# Fitting a minibinder to a charged site on a bacterial host attachment protein

This site on a bacterial host attachment protein posed a problem of mixed chemistry. Its helices presented hydrophobic and aromatic side chains among charged ones, while the adjoining loops held acidic and basic groups close together. A binder had to cover the nonpolar surface while giving nearby polar groups either a partner or access to water.

Target sequence: MSSKVGLWIDHRQAFIVYLSRDDVTTKTIPSNMEKHVRASGGSRSSTIYGPQDIVAEDRIYRKYKHHLDQYYEEVARALRGVNLILIMGPGEAKGELKKHLMKPGHAPKAAIMIETTDKMTEPQIIAKVKQHYSD

The starting minibinder, 90 residues long: MSLRERLRARGIHVIAEGFESENPEERRLAEALAEYAVEKALALLPPDEPLIVFIFRDGDDVDVDIVSESGVDFSALLEEVEAFFRRLRQ

Backbone model:
């Protein structure tokens, strides 16, 4: 069965809308970014940052980027087997997710479209997705 | 070099979402809030302490969180930052 999906995503959560015949289902994937960055912050590292590790990226930012990758991987897993994907959102997350989906080994065969949108309610997101795919 | 780039070079990362990007007033609000939050957080931290400031706009309010490597409790400051936003918006 061909499936059509639209989602609204930012760095806090992704709200996914699946369209199948006359049925609509949804899924929310929270990033929990603040909790994950905080929870891992206290561990001592290899004790030395040394000259080879003094460039731009500190430990807390690396944790943030690592967690973002895990968040996008969870969203990508929720999009497996989908033929058409609309990615909506207000900021950088939508483009970052698209880049993640297009990595070798992750590349869906889906056609992916991106649209910048401000925050919407869940019913508004559902309506927008249905409108996008209407003939 | 932008303010965000200068802060990032110092290990200070601002993640702000939910402000209308094409609205100059919204950009002004986001920048003012970020500067306030960073200034207040740095006063509670050792020199050169890395931190992340999260700012999520929700209607007329913001949801703010601040995380540092030292594990300082920012609970009172977060309330102050959120109250500052309400005043700034008026």

All structures and binding outcomes described here were computed, not measured.

In the starting model, the binder faced the target with three strands. Binder I15, I52, F54 and V67 lay against a helical patch that included target M33, V37, I60 and Y64. Binder D58, D63 and D65 formed salt bridges with target K119, R12 and R38, respectively. In each round, a script made one or more swaps in the parent sequence, meaning the best design up to that point.

## Round 1: I52->M and F54->Y

With I52->M and F54->Y in the second strand, predicted binding was essentially unchanged, and the parent sequence stayed. Methionine met target I60 and Y64, as isoleucine had. Tyrosine kept phenylalanine's contact with target Y64 but lost M33 and E34, and the backbone of binder I66 lost its hydrogen bond to target R38. The contacts did not explain why these losses cost so little.

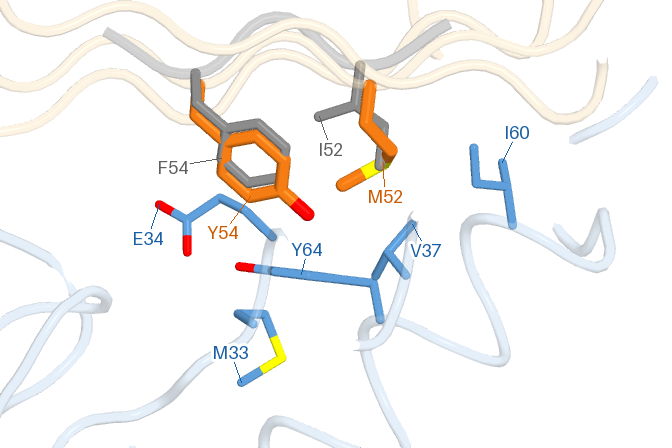
Binder swaps I52->M and F54->Y, with old side chains gray, new ones orange, and target M33, E34, V37, I60 and Y64 blue. These views use one predicted model apiece and draw its polar contacts as dashes; a bond that most other predictions lack is treated as absent in the text.

## Round 2: E17->D and F56->I

The swaps E17->D and F56->I greatly reduced predicted binding and were discarded. Binder E17 had touched target D10 and hydrogen-bonded to target H11, while binder F56 lay against target R12. The variant could not be placed reliably. An aromatic ring can stack against arginine as isoleucine cannot, which offered one possible cause.

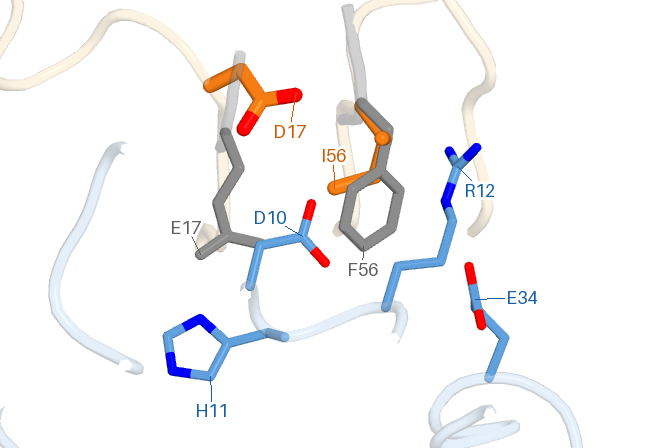
E17->D and F56->I overlaid on the parent's pose, with target D10, H11, R12 and E34.

## Round 3: H13->A, F56->R and E69->L

Combining H13->A, F56->R and E69->L was far inferior by the score, so none was kept. No dependable binding arrangement emerged. The swaps removed histidine's hydrogen bond to target D58, the ring beside target R12 and glutamate's salt bridge to target R59. Any of these losses could have contributed.

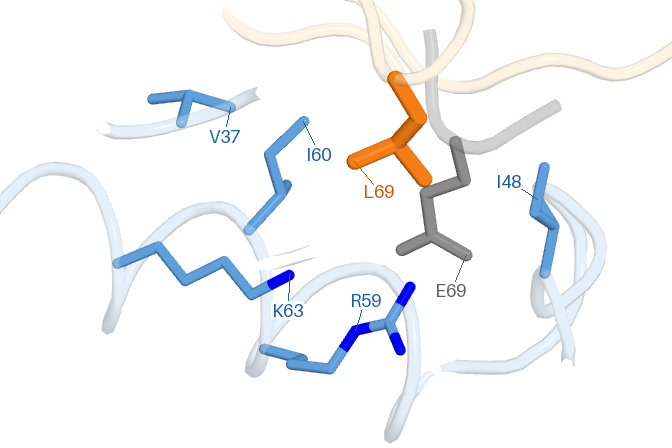
E69->L with target V37, I48, R59, I60 and K63.

## Round 4: G11->H and I15->D

After G11->H and I15->D, the modelled interface improved, and this variant became the parent sequence. The loop glycine had only grazed target D58, whereas histidine reached target V55 and hydrogen-bonded to E57. In the first strand, aspartate preserved isoleucine's contact with target Y64 and added hydrogen bonds to target H11 and Y64. Both rings carry hydrogen-bond donors, so a carboxylate plausibly suited this edge of the patch. Other hydrogen bonds also rearranged, and neither swap could be credited alone.

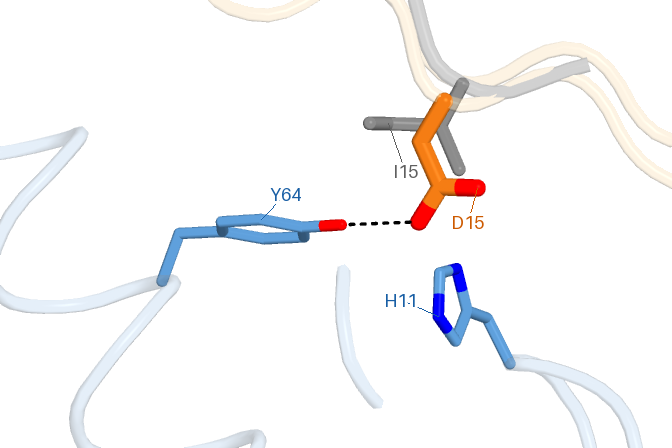
I15->D with target H11 and Y64.

## Round 5: I52->L

The single swap I52->L was expected to give a weaker binder and was dropped. Leucine still touched target I60 and Y64, but binder D15 no longer rested against that tyrosine. Since leucine and isoleucine differ in branching rather than size, shape probably mattered. Isoleucine's own branching did not seem essential, however, as methionine had been tolerated in round 1.

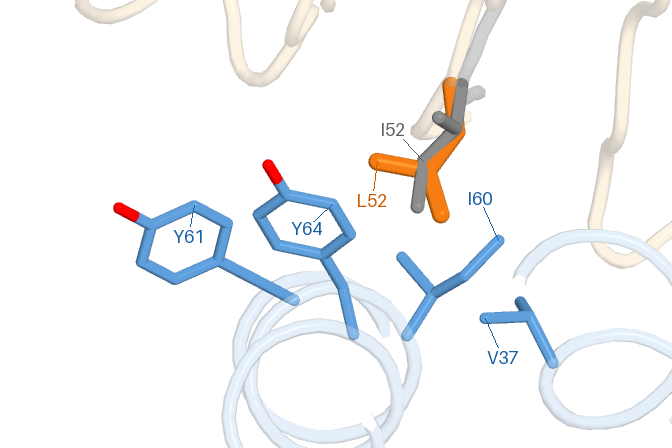
I52->L with target V37, I60, Y61 and Y64.

## Round 6: E17->D, E20->N and V67->I

Together, E17->D, E20->N and V67->I improved predicted binding, and all were carried forward. Binder E20 had sat near another acid, target D118, and neutral asparagine replaced that likely repulsion with a hydrogen bond. In the same loop, binder S21 traded its hydrogen bonds with target D118 for bonds to the backbone of target P90, and binder E22 gained one to target T116.

Binder D17 remained near target D10 and bonded to the backbone of target H11 instead of its side chain. Binder I67 covered target V37 and R38, as valine had. The loop offered an attractive explanation, although its contribution was not isolated. The presence of E17->D here also pointed to F56->I as the likelier problem in round 2.

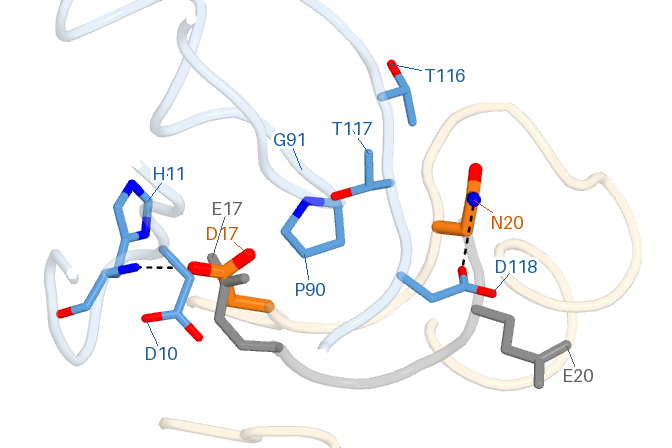
E17->D and E20->N with target D10, H11, P90, T116 and D118.

## Round 7: D15->N and E69->K

With D15->N and E69->K, the modelled interface deteriorated sharply, and the parent sequence was retained. The variant's placement was too uncertain to yield contacts. Asparagine removed the charge from the group bonded to target H11 and Y64, while lysine reversed the charge that had paired with target R59. Either could have been costly.

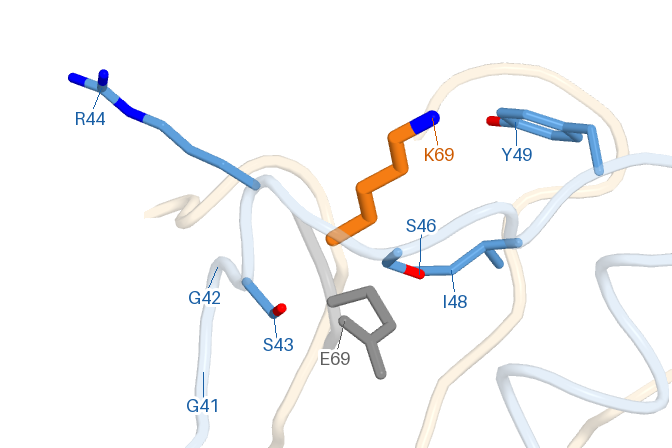
E69->K with target S43, R44, S46, I48 and Y49.

## Round 8: D63->A and D65->A

The third-strand swaps D63->A and D65->A gave a much weaker predicted binder, which was set aside. The aspartates had paired with target R12 and R38, and without them no credible complex was found. Alanine offers neither charge nor a side-chain hydrogen bond, suggesting that at least one of these salt bridges helped position the sheet.

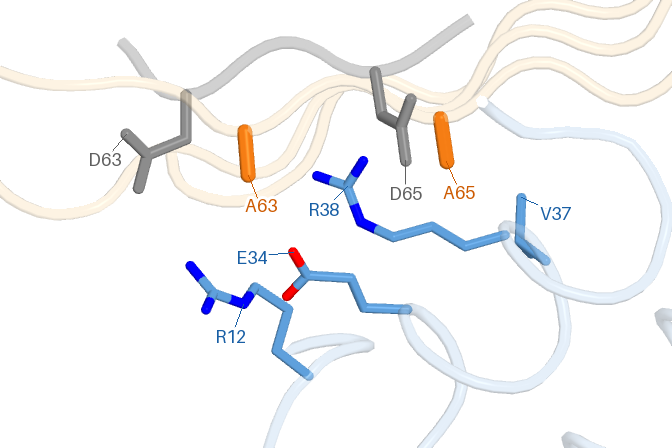
D63->A and D65->A with target R12, E34, V37 and R38.

## Round 9: P50->G

P50->G was superior by the score and entered the parent sequence. Proline, in the loop before the second strand, had leaned on target E57, while glycine only brushed target I60. Binder D65 gained contact with target E34, but binder H11 lost a hydrogen bond to target D58, and binder E69 lost its salt bridge to target R59. These contacts did not readily explain the gain. Glycine's backbone freedom may have let the sheet settle more comfortably.

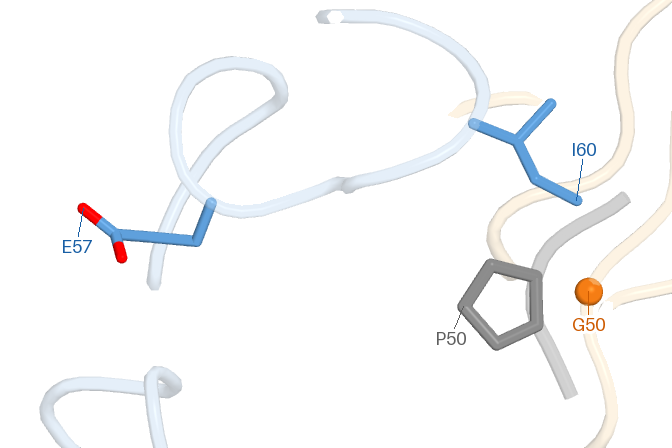
P50->G with target E57 and I60.

## Round 10: A43->P and D65->R

Introducing A43->P and D65->R reduced predicted binding severely, and both were rejected. Binder D65 had touched target E34 and paired with R38, but arginine found no lasting partner. The binder shifted, and its D63 lost packing against target R12. Repulsion from target R38 was a plausible cause. Position 43 had no stable target contact before or after, though proline could have distorted the binder's second helix.

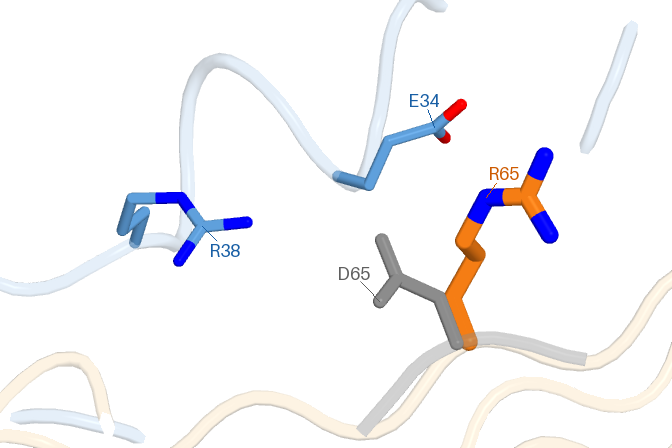
D65->R with target E34 and R38.

## Round 11: N20->L and F56->L

The variant carrying N20->L and F56->L was far inferior by the score and went no further. Its position on the target was unresolved. Leucine could not reproduce asparagine's hydrogen bond to target D118, nor supply the flat ring that had lain against target H11, R12 and E34. Hydrophobicity alone apparently fell short at one or both positions.

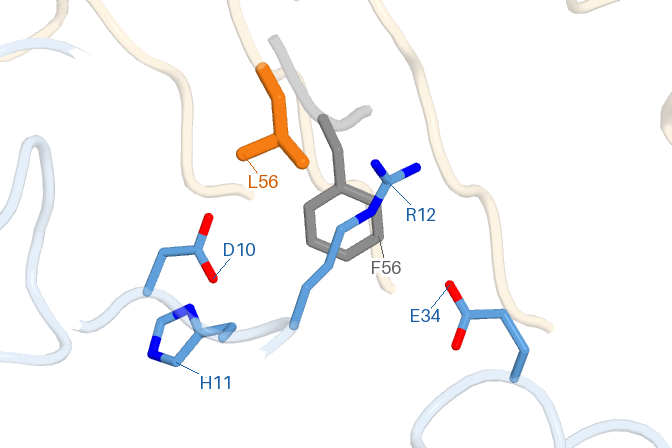
F56->L with target D10, H11, R12 and E34.

## Round 12: D17->Q and E22->G

Following D17->Q and E22->G, predicted binding fell steeply, leaving the parent sequence in place. Binder D17 had hydrogen-bonded to the backbone of target H11, and binder E22 to target T116. No trustworthy model showed what replaced these bonds. Glutamine removed a negative charge near target D10, but any relief was perhaps outweighed by a poorer fit or by glycine loosening the loop.

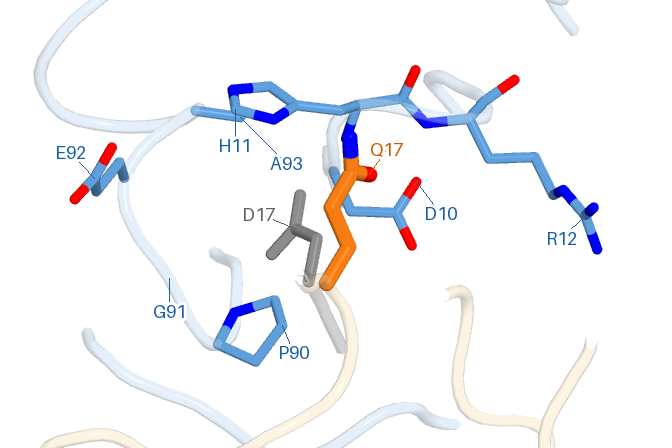
D17->Q overlaid on the parent's pose, with target D10, H11, R12, P90 and G91.

## Round 13: D17->Y and F56->W

D17->Y and F56->W were expected to make a far weaker binder and were not adopted. The original residues sat on neighbouring strands, both touching target H11. Enlarging them together may have crowded that target loop, but the variant had no reliable orientation in which to check this.

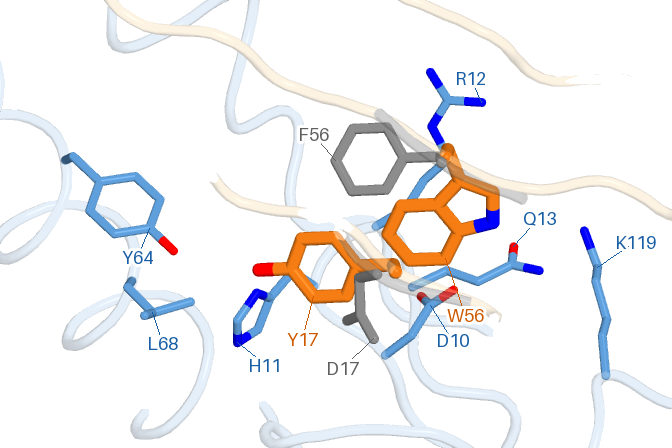
D17->Y and F56->W overlaid on the parent's pose, with target D10, H11, R12, Y64 and K119.

## Round 14: R8->S and R86->E

The helix swaps R8->S and R86->E left predicted binding about the same, so the parent sequence stood. Binder R8 had only skimmed target D58 and Y61, and serine retained a marginal contact with the former. Position 86 had no persistent target partner in either form. Such peripheral locations probably explained the tolerance for altered charge.

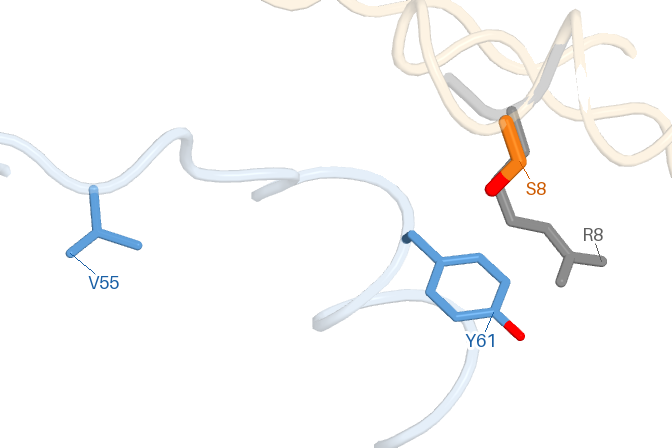
R8->S with target V55 and Y61.

## Round 15: H13->R, S21->Q and D65->N

Under H13->R, S21->Q and D65->N, the modelled interface deteriorated greatly, and the swaps were discarded. Arginine turned histidine's hydrogen bond with target D58 into a salt bridge. Glutamine kept serine's backbone bond to target P90 and exchanged its side-chain bond for one to target K94. Binder N65 touched target V37 but lacked aspartate's salt bridge to R38, and the whole binder moved, separating its D15 from target H11. The lost charge pair was a reasonable suspect, consistent with rounds 8 and 10, although position 65 never changed alone.

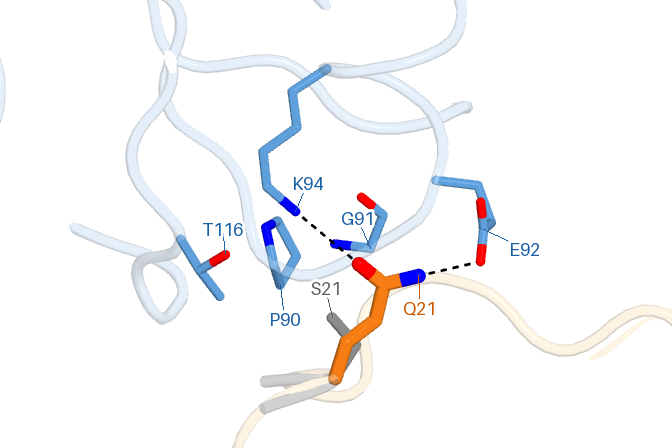
S21->Q with target P90, G91, E92, K94 and T116.

## Round 16: N20->D

On its own, N20->D greatly reduced predicted binding and was rejected. Asparagine's hydrogen bond to target D118 disappeared, leaving aspartate in faint contact with target P90 and T116. Binder S21 and E22 also lost their hydrogen bonds to those two residues. Because the swap hardly altered size, repulsion from target D118 probably displaced the loop. This agreed with the gain in round 6, when an acid left the same position.

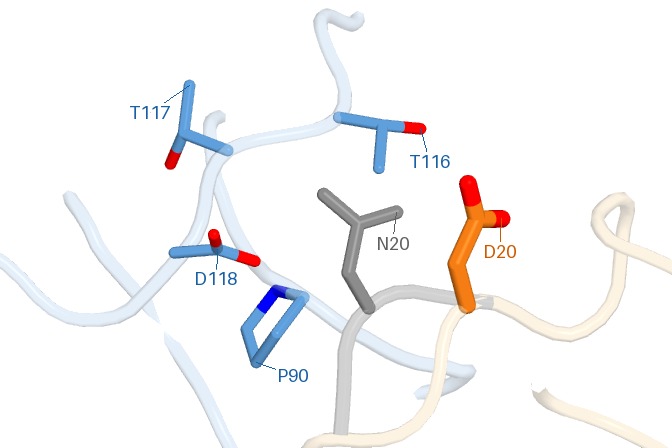
N20->D with target P90, T116, T117 and D118.

## Round 17: R8->W and S21->W

Pairing R8->W with S21->W proved far inferior by the score, and neither was retained. No convincing bound arrangement was obtained. Binder R8 had been peripheral, whereas S21 had bonded closely to the backbone of target P90. Tryptophan at 21 removed the hydroxyl and may not have fitted, though added bulk at 8 could also have interfered.

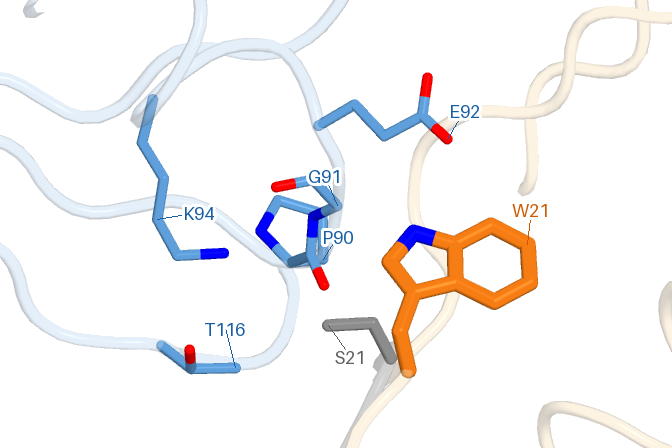
S21->W overlaid on the parent's pose, with target P90, G91, E92, K94 and T116.

## Round 18: H13->E, D15->V and F56->R

With H13->E, D15->V and F56->R, predicted binding was reduced, and the parent sequence remained. Binder position 13 exchanged target D58 and Y61 for contact with Y64 and a salt bridge to K65. Valine still touched target H11 and Y64 but could not make aspartate's hydrogen bonds. Binder R56 put a positive charge beside target R12, which lost its salt bridge to binder D63. The new charge pair apparently did not compensate for these changes.

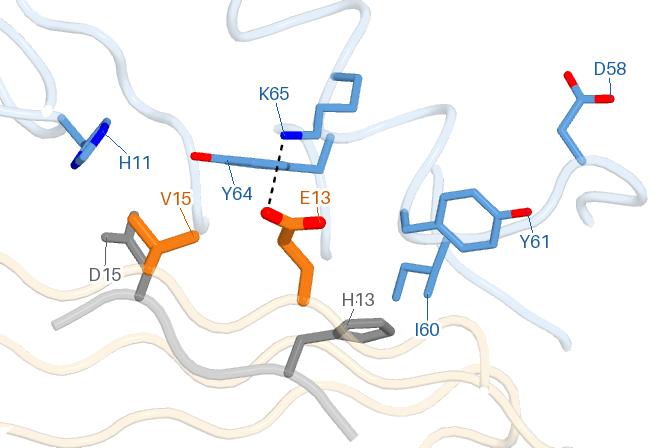
H13->E and D15->V with target H11, D58, Y61, Y64 and K65.

## Round 19: R4->K and D17->S

After R4->K and D17->S, predicted binding was effectively unchanged, and the swaps were not carried forward. Lysine did not maintain the salt bridge from the binder's first helix to target E92. Serine kept the hydrogen bond to the backbone of target H11, removed the charge near target D10 and gained a backbone bond to target G91. Binder F56 lost contact with target H11. Gains and losses may have cancelled, or each may have been small.

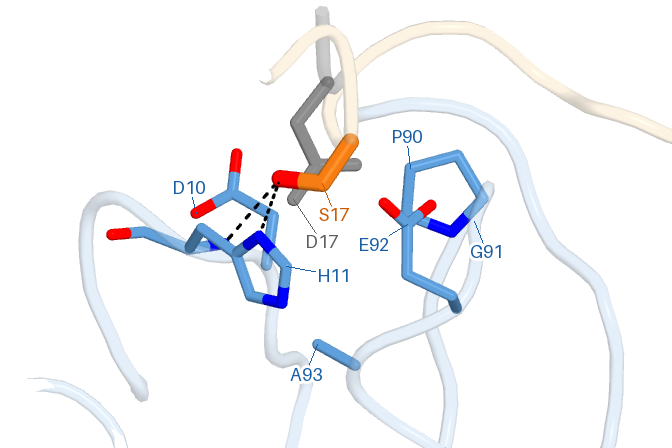
D17->S with target D10, H11, P90, G91 and E92.

## The resulting design

The best design came from round 9 and carried G11->H, I15->D, E17->D, E20->N, P50->G and V67->I. It was far superior to the start by the score, and its interface was predicted with confidence.

Final sequence: MSLRERLRARHIHVDADGFNSENPEERRLAEALAEYAVEKALALLPPDEGLIVFIFRDGDDVDVDIISESGVDFSALLEEVEAFFRRLRQ

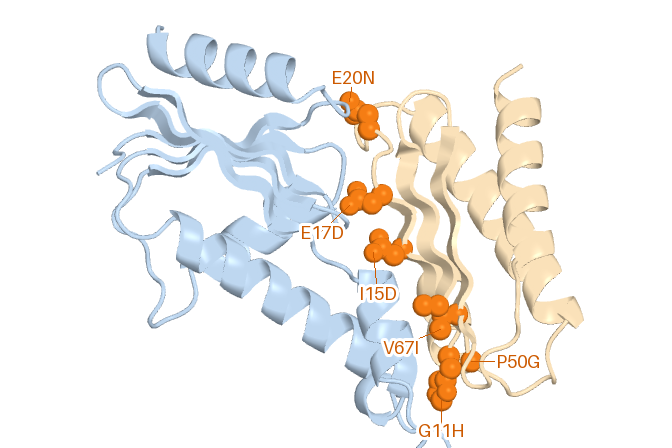
The final complex, with the target pale blue, the binder pale orange and side chains that differ from the start as orange spheres.

## What the target wanted from a binder

The predictions favored a hydrophobic centre, with binder I52, F54 and I67 covering the target's helical patch and F56 lying against target R12. Beside it, they favored acids at binder 63 and 65, facing target R12 and R38, and an aspartate at 15 bonded to target H11 and Y64. Short polar residues suited binder 17, and histidines at binder 11 and 13 met target D58. Most of these preferences were inferred from combined swaps.

The clearest evidence, from single swaps, favored isoleucine over leucine at binder 52, glycine over proline at 50, and a neutral amide at 20 opposite target D118. That amide appeared to keep binder S21 and E22 bonded to target P90 and T116. The predictions argued against an acid at binder 20 and, less directly, against losing the negative charge at 65, replacing phenylalanine at 56, or placing bulky rings at 17 and 21.